Side-chain chemistry of a minibinder against an ArnR1-like domain

A surface that mixes hydrophobic groups with charged ones makes two demands of a binder: it must cover the nonpolar patches, and it must offer partners to the polar groups that it takes out of water. The site considered here, on an archaeal ArnR1-like winged helix-turn-helix domain-containing protein, is of this kind, with aromatic and aliphatic side chains lying among arginines and lysines. All structures and changes in binding described below come from computation, not experiment.

Target sequence: MVHEYRDRVYIRKDVILKLSEYGELNQSKLMSYCGLNNVKHKAIIDDMVEKGLIIRFEEPWGNKTIIKYKVSEKGRAIFQEILEPYEVLFPRSEGEEK

Starting minibinder, 92 residues: DEYEILKKLLSPKQLKKVFAFYDKQEAKFFKELLGKDFSDKEAEKSINKYMKILKKEVKKMGLSKFTMKIVLKALRIGLQPLAKFIKIENEQ

Predicted starting complex, target first:
């Protein structure tokens, strides 16, 4: 119900927060640090890239390339204007909430 | 912090009731705007519509005028950033 829509906000906030914290992350670390499932939640990451909230780029790694992500300027603005204020009223039921 | 202020002003039962009212309207707000092209003016009009409904429900709780004003202000703060979020979700 309402938690379904509210979770959309929290997931996107977590993605931007973790990328801001580390500067950039490869796909495995991003999914892991955000508690996301590669199969279930990859579409969310793809959507955020498509909308310009985060930037996907490739980086050489040995004989292969790896996919990495960082926050775009648009993503930083959305975090500050939208995602951060929303959670002030609706804090998540996390084990560390105050 | 708006949540902590509400906790100080409302009993646990009242707080649960206020958020039940809000959660119902938030879901309708999402359904109304998700998948649609809307202006900032149309979003504000929709916010005002759902705030009128919330005001009617909150008035039934018998809160002081002061407490009711703070509650309604906090609920609007929940809807305002959500309109911008829905615009982002609708981009394509």

The binder meets the target mainly through helices 2 and 4. Helix 2 lies against target residues Y5, R6, Y86, L89 and F90, while helix 4 runs from target Y86 and I82 past R8, V9 and R12 to K51 and L53. Each variant is made from, and compared with, the best design so far, which is initially the starting design.

1. D1I, in the loop at the binder's N-terminus, is computed to be neutral. The aspartate only grazes target V88, and the isoleucine only grazes target L89. A hydrophobic group probably buries too little surface here to matter, and the starting design is retained.

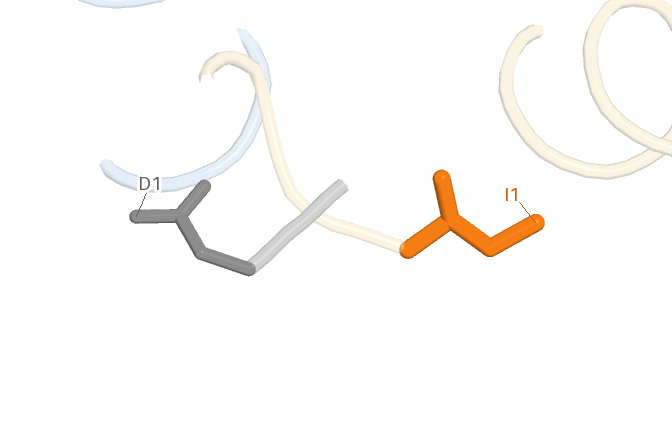
The D1I site, with the old binder laid onto the new pose, the old side chain gray and the new one orange; target residues, blue in close-ups, are too distant to be drawn here. Here and below, any dashes link polar atoms that lie close in one sampled model; the text counts only contacts that most of the models share.

2. F85W, in helix 4, is expected to reduce affinity. The phenylalanine sits among target R8, V9, R12, I82 and L83, where aliphatic groups and arginine side chains can enclose a flat ring. The tryptophan variant cannot be placed reliably on the target, perhaps because the indole is too bulky, and it is set aside.

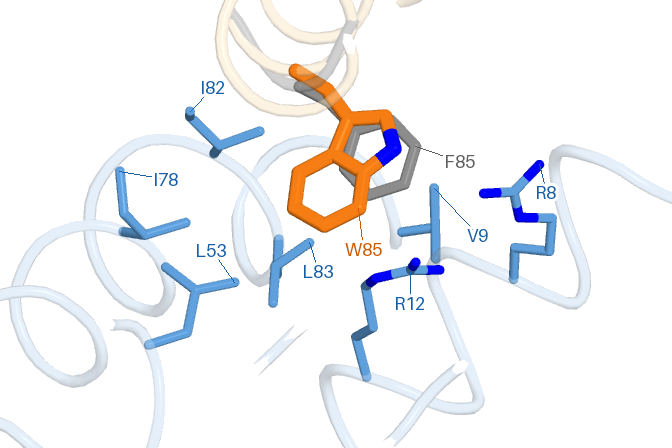
F85W with target R8, V9, R12, L53, I78, I82 and L83.

3. With L6A in helix 1, the design ranks about the same. A marginal contact with target L89 disappears, while binder I77 comes to rest against that residue and binder F85 loses its contact with target I82. These shifts may offset one another or simply be minor. The leucine stays.

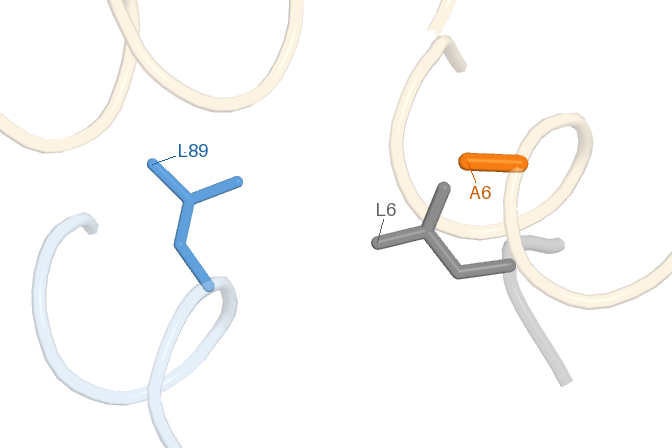
L6A shown with target L89.

4. D1S+Q25R, in the N-terminal loop and helix 2 respectively, is computed to be favorable. Serine brushes target V88 just as aspartate does, and neither residue at position 25 keeps a stable contact with the target. The contacts do not explain the gain, and neither replacement can be credited alone. Both are carried forward in the best design so far.

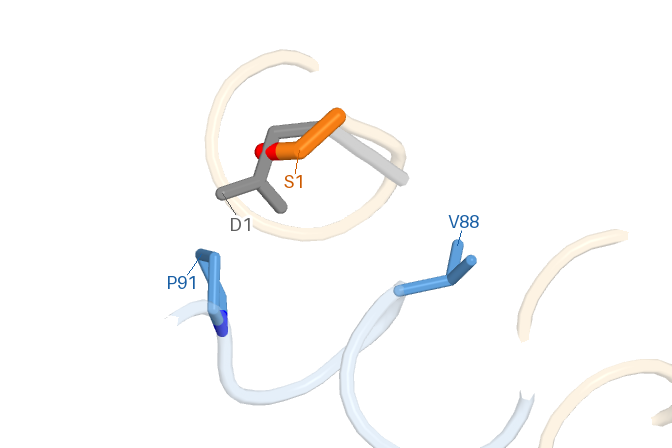
D1S with target V88 and P91.

5. Y3I+I88V, in helices 1 and 4, leaves predicted affinity essentially unchanged. Binder Y3 rests against target L89 and P91, whereas isoleucine only skims V88 and L89. At position 88, valine preserves the contacts with target L53 and I78, although the backbone hydrogen bond to K51 is lost. These losses appear tolerable, but the pair is not adopted.

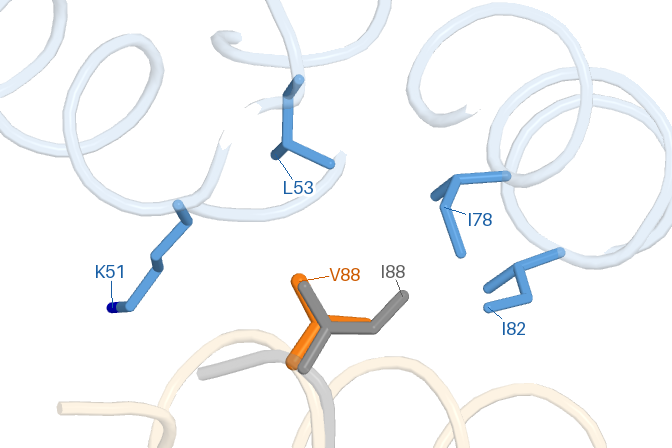
I88V with target K51, L53, I78 and I82.

6. Shortening an acidic side chain in helix 1, E2D, makes no appreciable difference to the ranking. Glutamate scarcely reaches target V88 and L89, and aspartate has no persistent contact. With the charge conserved, there is presumably little to lose at so peripheral a position, and E2 remains.

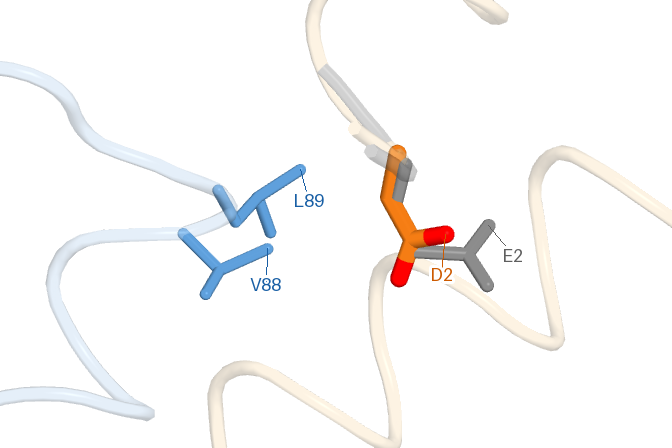
E2D shown with target V88 and L89.

7. F85T is expected to give a far weaker binder. The phenylalanine in helix 4 contacts target R8, V9, R12 and I82, and with threonine no dependable arrangement of the complex emerges. A short, partly polar side chain probably leaves this pocket unfilled. Together with F85W, this suggests a requirement for a particular size and shape, and F85 is kept.

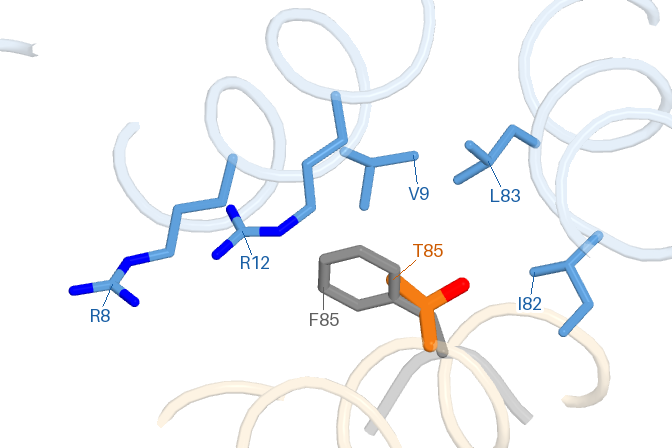
F85T with target R8, V9, R12, I82 and L83.

8. I88V on its own ranks level with the best design so far. Valine again meets target L53 and I78 from helix 4 without the backbone hydrogen bond to K51. A slightly smaller branched side chain thus seems sufficient for this hydrophobic patch, and the hydrogen bond seems dispensable. In the absence of a gain, isoleucine stays.

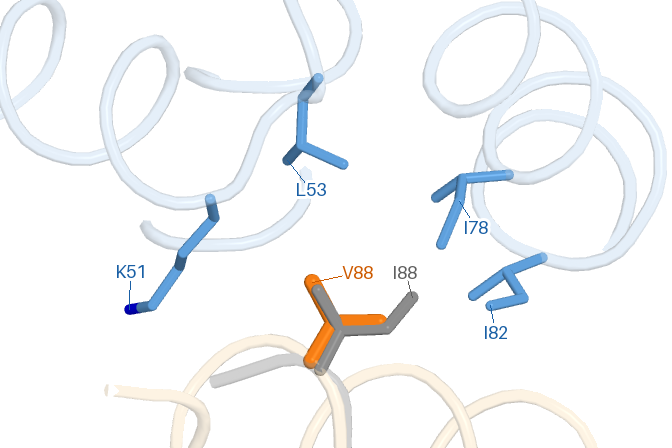
The I88V site and target K51, L53, I78 and I82.

9. Y22W, in helix 2, is expected neither to enhance nor to reduce affinity. In the best design so far, the tyrosine makes only glancing contact with target R6 and Y86, while tryptophan lies against target F90. The larger ring is accommodated, but its aromatic contact brings no computed benefit, and it is not carried forward.

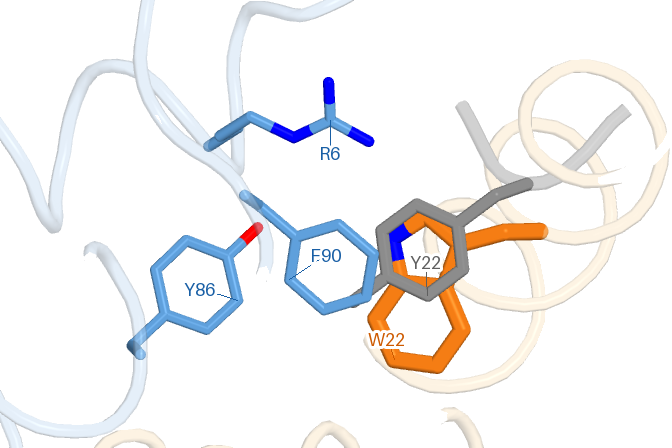
Y22W with target R6, Y86 and F90.

10. L82M, in helix 4, is expected to enhance affinity. Leucine contacts target Y86, whereas the longer, flexible methionine reaches both Y5 and Y86. Helix 2 also engages further: binder E26 gains packing and a hydrogen bond with target Y5, and binder F30 meets target R8, although binder E89 loses its packing against target R12. Fuller enclosure of Y5 plausibly accounts for the gain, and this variant becomes the best design so far.

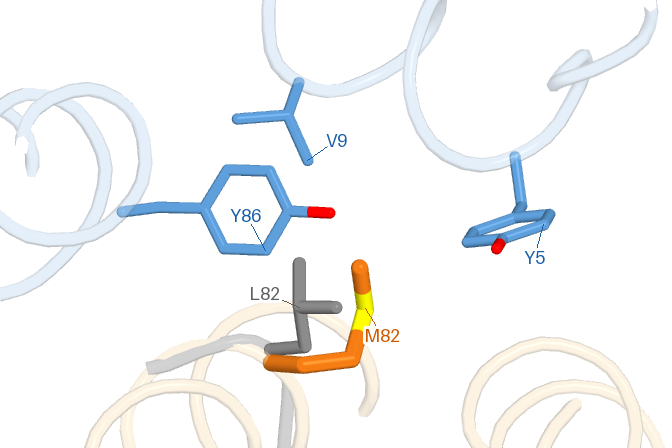
L82M with target Y5, V9 and Y86.

11. The pair L34N+I88W ranks far worse. Binder L34, in a loop, hardly reaches target R8, while I88 in helix 4 lies against L53 and I78 and makes a backbone hydrogen bond to K51. The variant has no well-defined placement and is discarded. Crowding by tryptophan is a reasonable guess, but its effect cannot be separated from that of L34N.

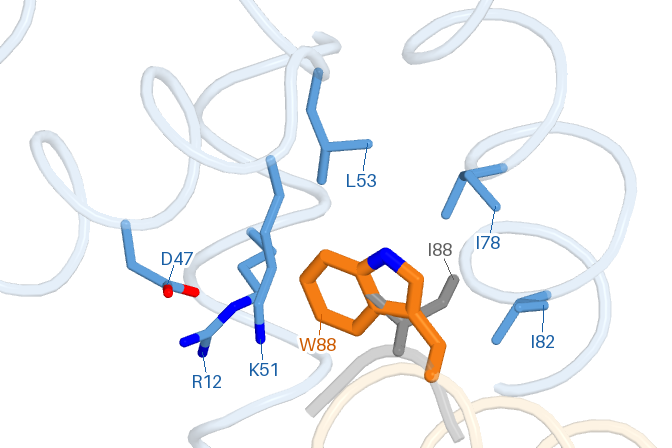
I88W with target R12, D47, K51, L53, I78 and I82.

12. Y22A+I88V is computed to be strongly unfavorable. In the best design so far, Y22 of helix 2 now rests on target F90; after the replacements, the binding geometry is uncertain. Because I88V alone is neutral in an earlier design, suspicion falls on removal of the aromatic ring, although a joint effect remains possible. Neither replacement is kept.

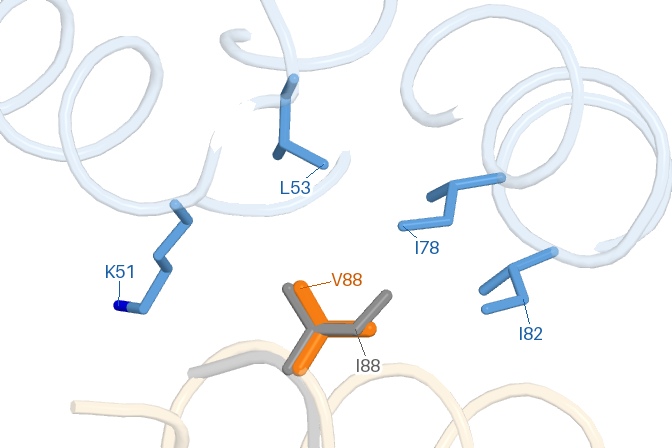
Close-up of I88V with target K51, L53, I78 and I82.

13. For E26Q, in helix 2, a large reduction in affinity is expected. Glutamate forms a salt bridge with target R6 and lies against Y5 and Y86, hydrogen bonding to both. Glutamine only brushes these residues. Binder D23 also loses its contacts with target H3, and binder P81 leaves target Y86 as binder Y22 meets it. Since the amide is nearly the same size as the acid, the charged carboxylate appears to organize this network, and E26 is retained.

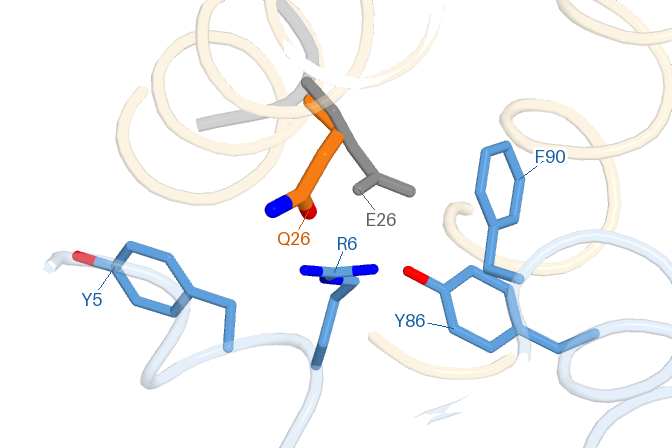
E26Q with target Y5, R6, Y86 and F90.

14. F85W, now made in the design carrying M82, ranks far worse. This time the indole can be placed: it keeps target V9, R12, I82 and L83 but exchanges R8 for I78. Meanwhile binder F30 loses target R8, and binder E89 loses its backbone hydrogen bond to target K51. The larger ring seems to fit only by disturbing its neighbors, and it is again rejected.

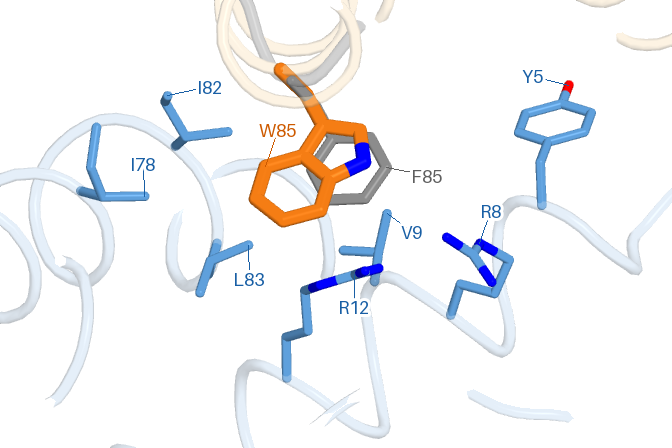
F85W with target Y5, R8, V9, R12, I78, I82 and L83.

15. The helix 4 variant E89Q is expected to be a much weaker binder. Glutamate forms salt bridges with target R8 and R12, despite the nearby negative charge of D47. Glutamine offers only a hydrogen bond to R12, and the backbone hydrogen bonds from binder positions 88 and 89 to target K51 both disappear. Pairing with the arginines apparently outweighs any repulsion from D47, and E89 stays.

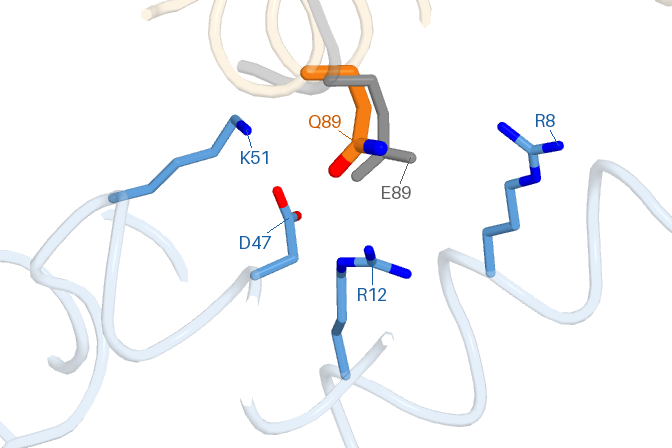
E89Q with target R8, R12, D47 and K51.

16. F30E, in helix 2, is computed to be highly unfavorable. Phenylalanine covers target Y5 and R8, and the glutamate variant yields no trustworthy model of the complex. An acid could in principle pair with R8, but this spot probably needs the broad nonpolar face of a ring. The replacement is dropped.

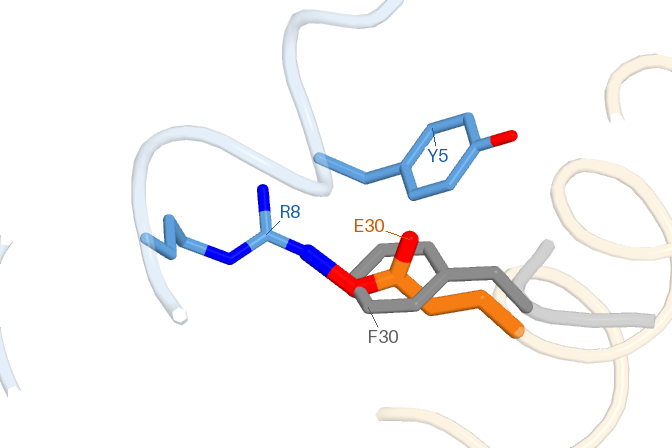
F30E with target Y5 and R8.

17. F85V+Q92M is expected to reduce affinity sharply. Binder F85 occupies the pocket formed by target R8, V9, R12, I82 and L83, whereas Q92, in the C-terminal loop, merely grazes target E50. The variant cannot be positioned with confidence and is not kept. An underfilled pocket would agree with F85T, though a contribution from Q92M cannot be excluded.

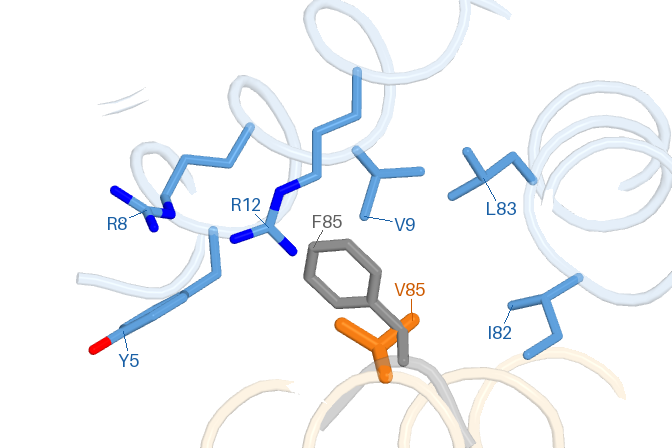
F85V with target Y5, R8, V9, R12, I82 and L83.

18. P81L, in helix 4, is computed to be strongly favorable. Proline contacts target I82 and Y86, while leucine lies against P85 and Y86. Binder E89 also regains its packing against target R12, and binder F85 loses target I82. Leucine may cover this nonpolar surface more fully, and it supplies the backbone NH that proline lacks, which may steady the helix. The variant becomes the best design so far.

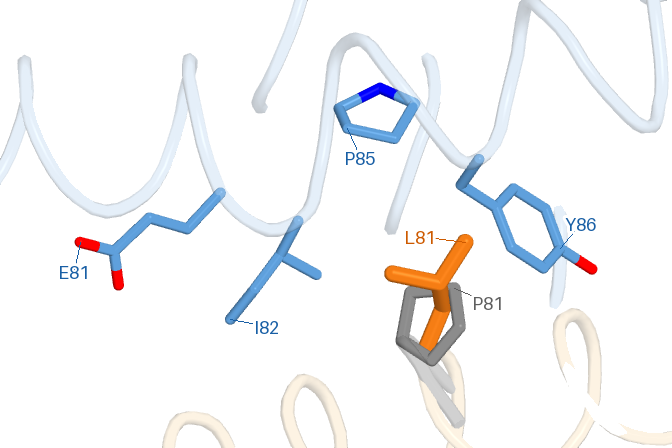
P81L with target E81, I82, P85 and Y86.

19. With Y22T in helix 2, the design ranks worse. Tyrosine rests against target F90, whereas threonine only skims Y5, R6 and F90. A new hydrogen bond from binder D23 to target Y5 evidently does not compensate. Read alongside the tolerated tryptophan and the unfavorable alanine-containing pair, this suggests that position 22 needs a large ring, and tyrosine is retained.

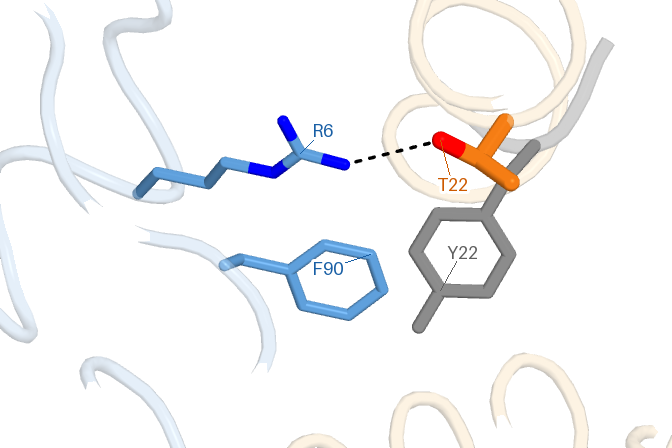
Y22T with target R6 and F90.

The best design overall is variant 18, which carries D1S+Q25R+P81L+L82M. It ranks far better than the starting design, and its interface is predicted with confidence.

Final sequence: SEYEILKKLLSPKQLKKVFAFYDKREAKFFKELLGKDFSDKEAEKSINKYMKILKKEVKKMGLSKFTMKIVLKALRIGLQLMAKFIKIENEQ

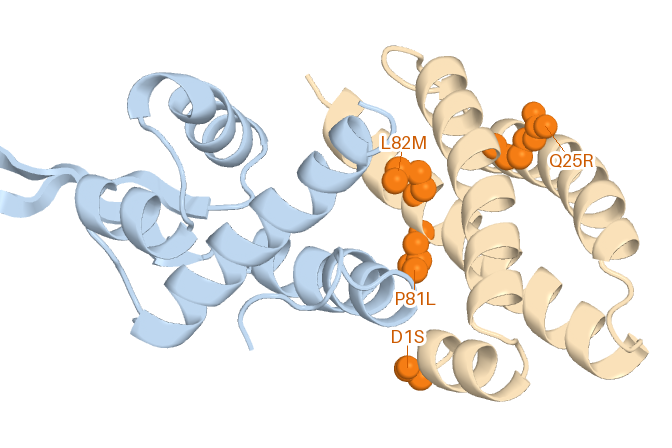
The final complex, with the target pale blue, the binder pale orange and the side chains that differ from the start as orange spheres.

Against this target, the predictions favor well-fitted hydrophobic side chains flanked by carboxylates, presented from binder helices 2 and 4. Phenylalanine is the preferred residue of those tried at position 85, between target R8, V9, R12 and L83, and at position 30, over target Y5 and R8. Glutamate is favored at position 26, where it links target R6, Y5 and Y86, and at position 89, where it pairs with target R8 and R12. The gains traceable to single replacements both lie around target Y86, with leucine at binder position 81 and methionine at 82. Position 22 favors an aromatic ring near target F90, and position 88 accepts isoleucine or valine against target L53 and I78.

The binder's N-terminal positions appear tolerant, and the predicted benefit of D1S+Q25R remains unexplained. The predictions argue against neutralizing E26 or E89, enlarging or shrinking F85, placing an acid at position 30 and removing the ring at position 22; less certainly, they also disfavor a bulky residue at position 88.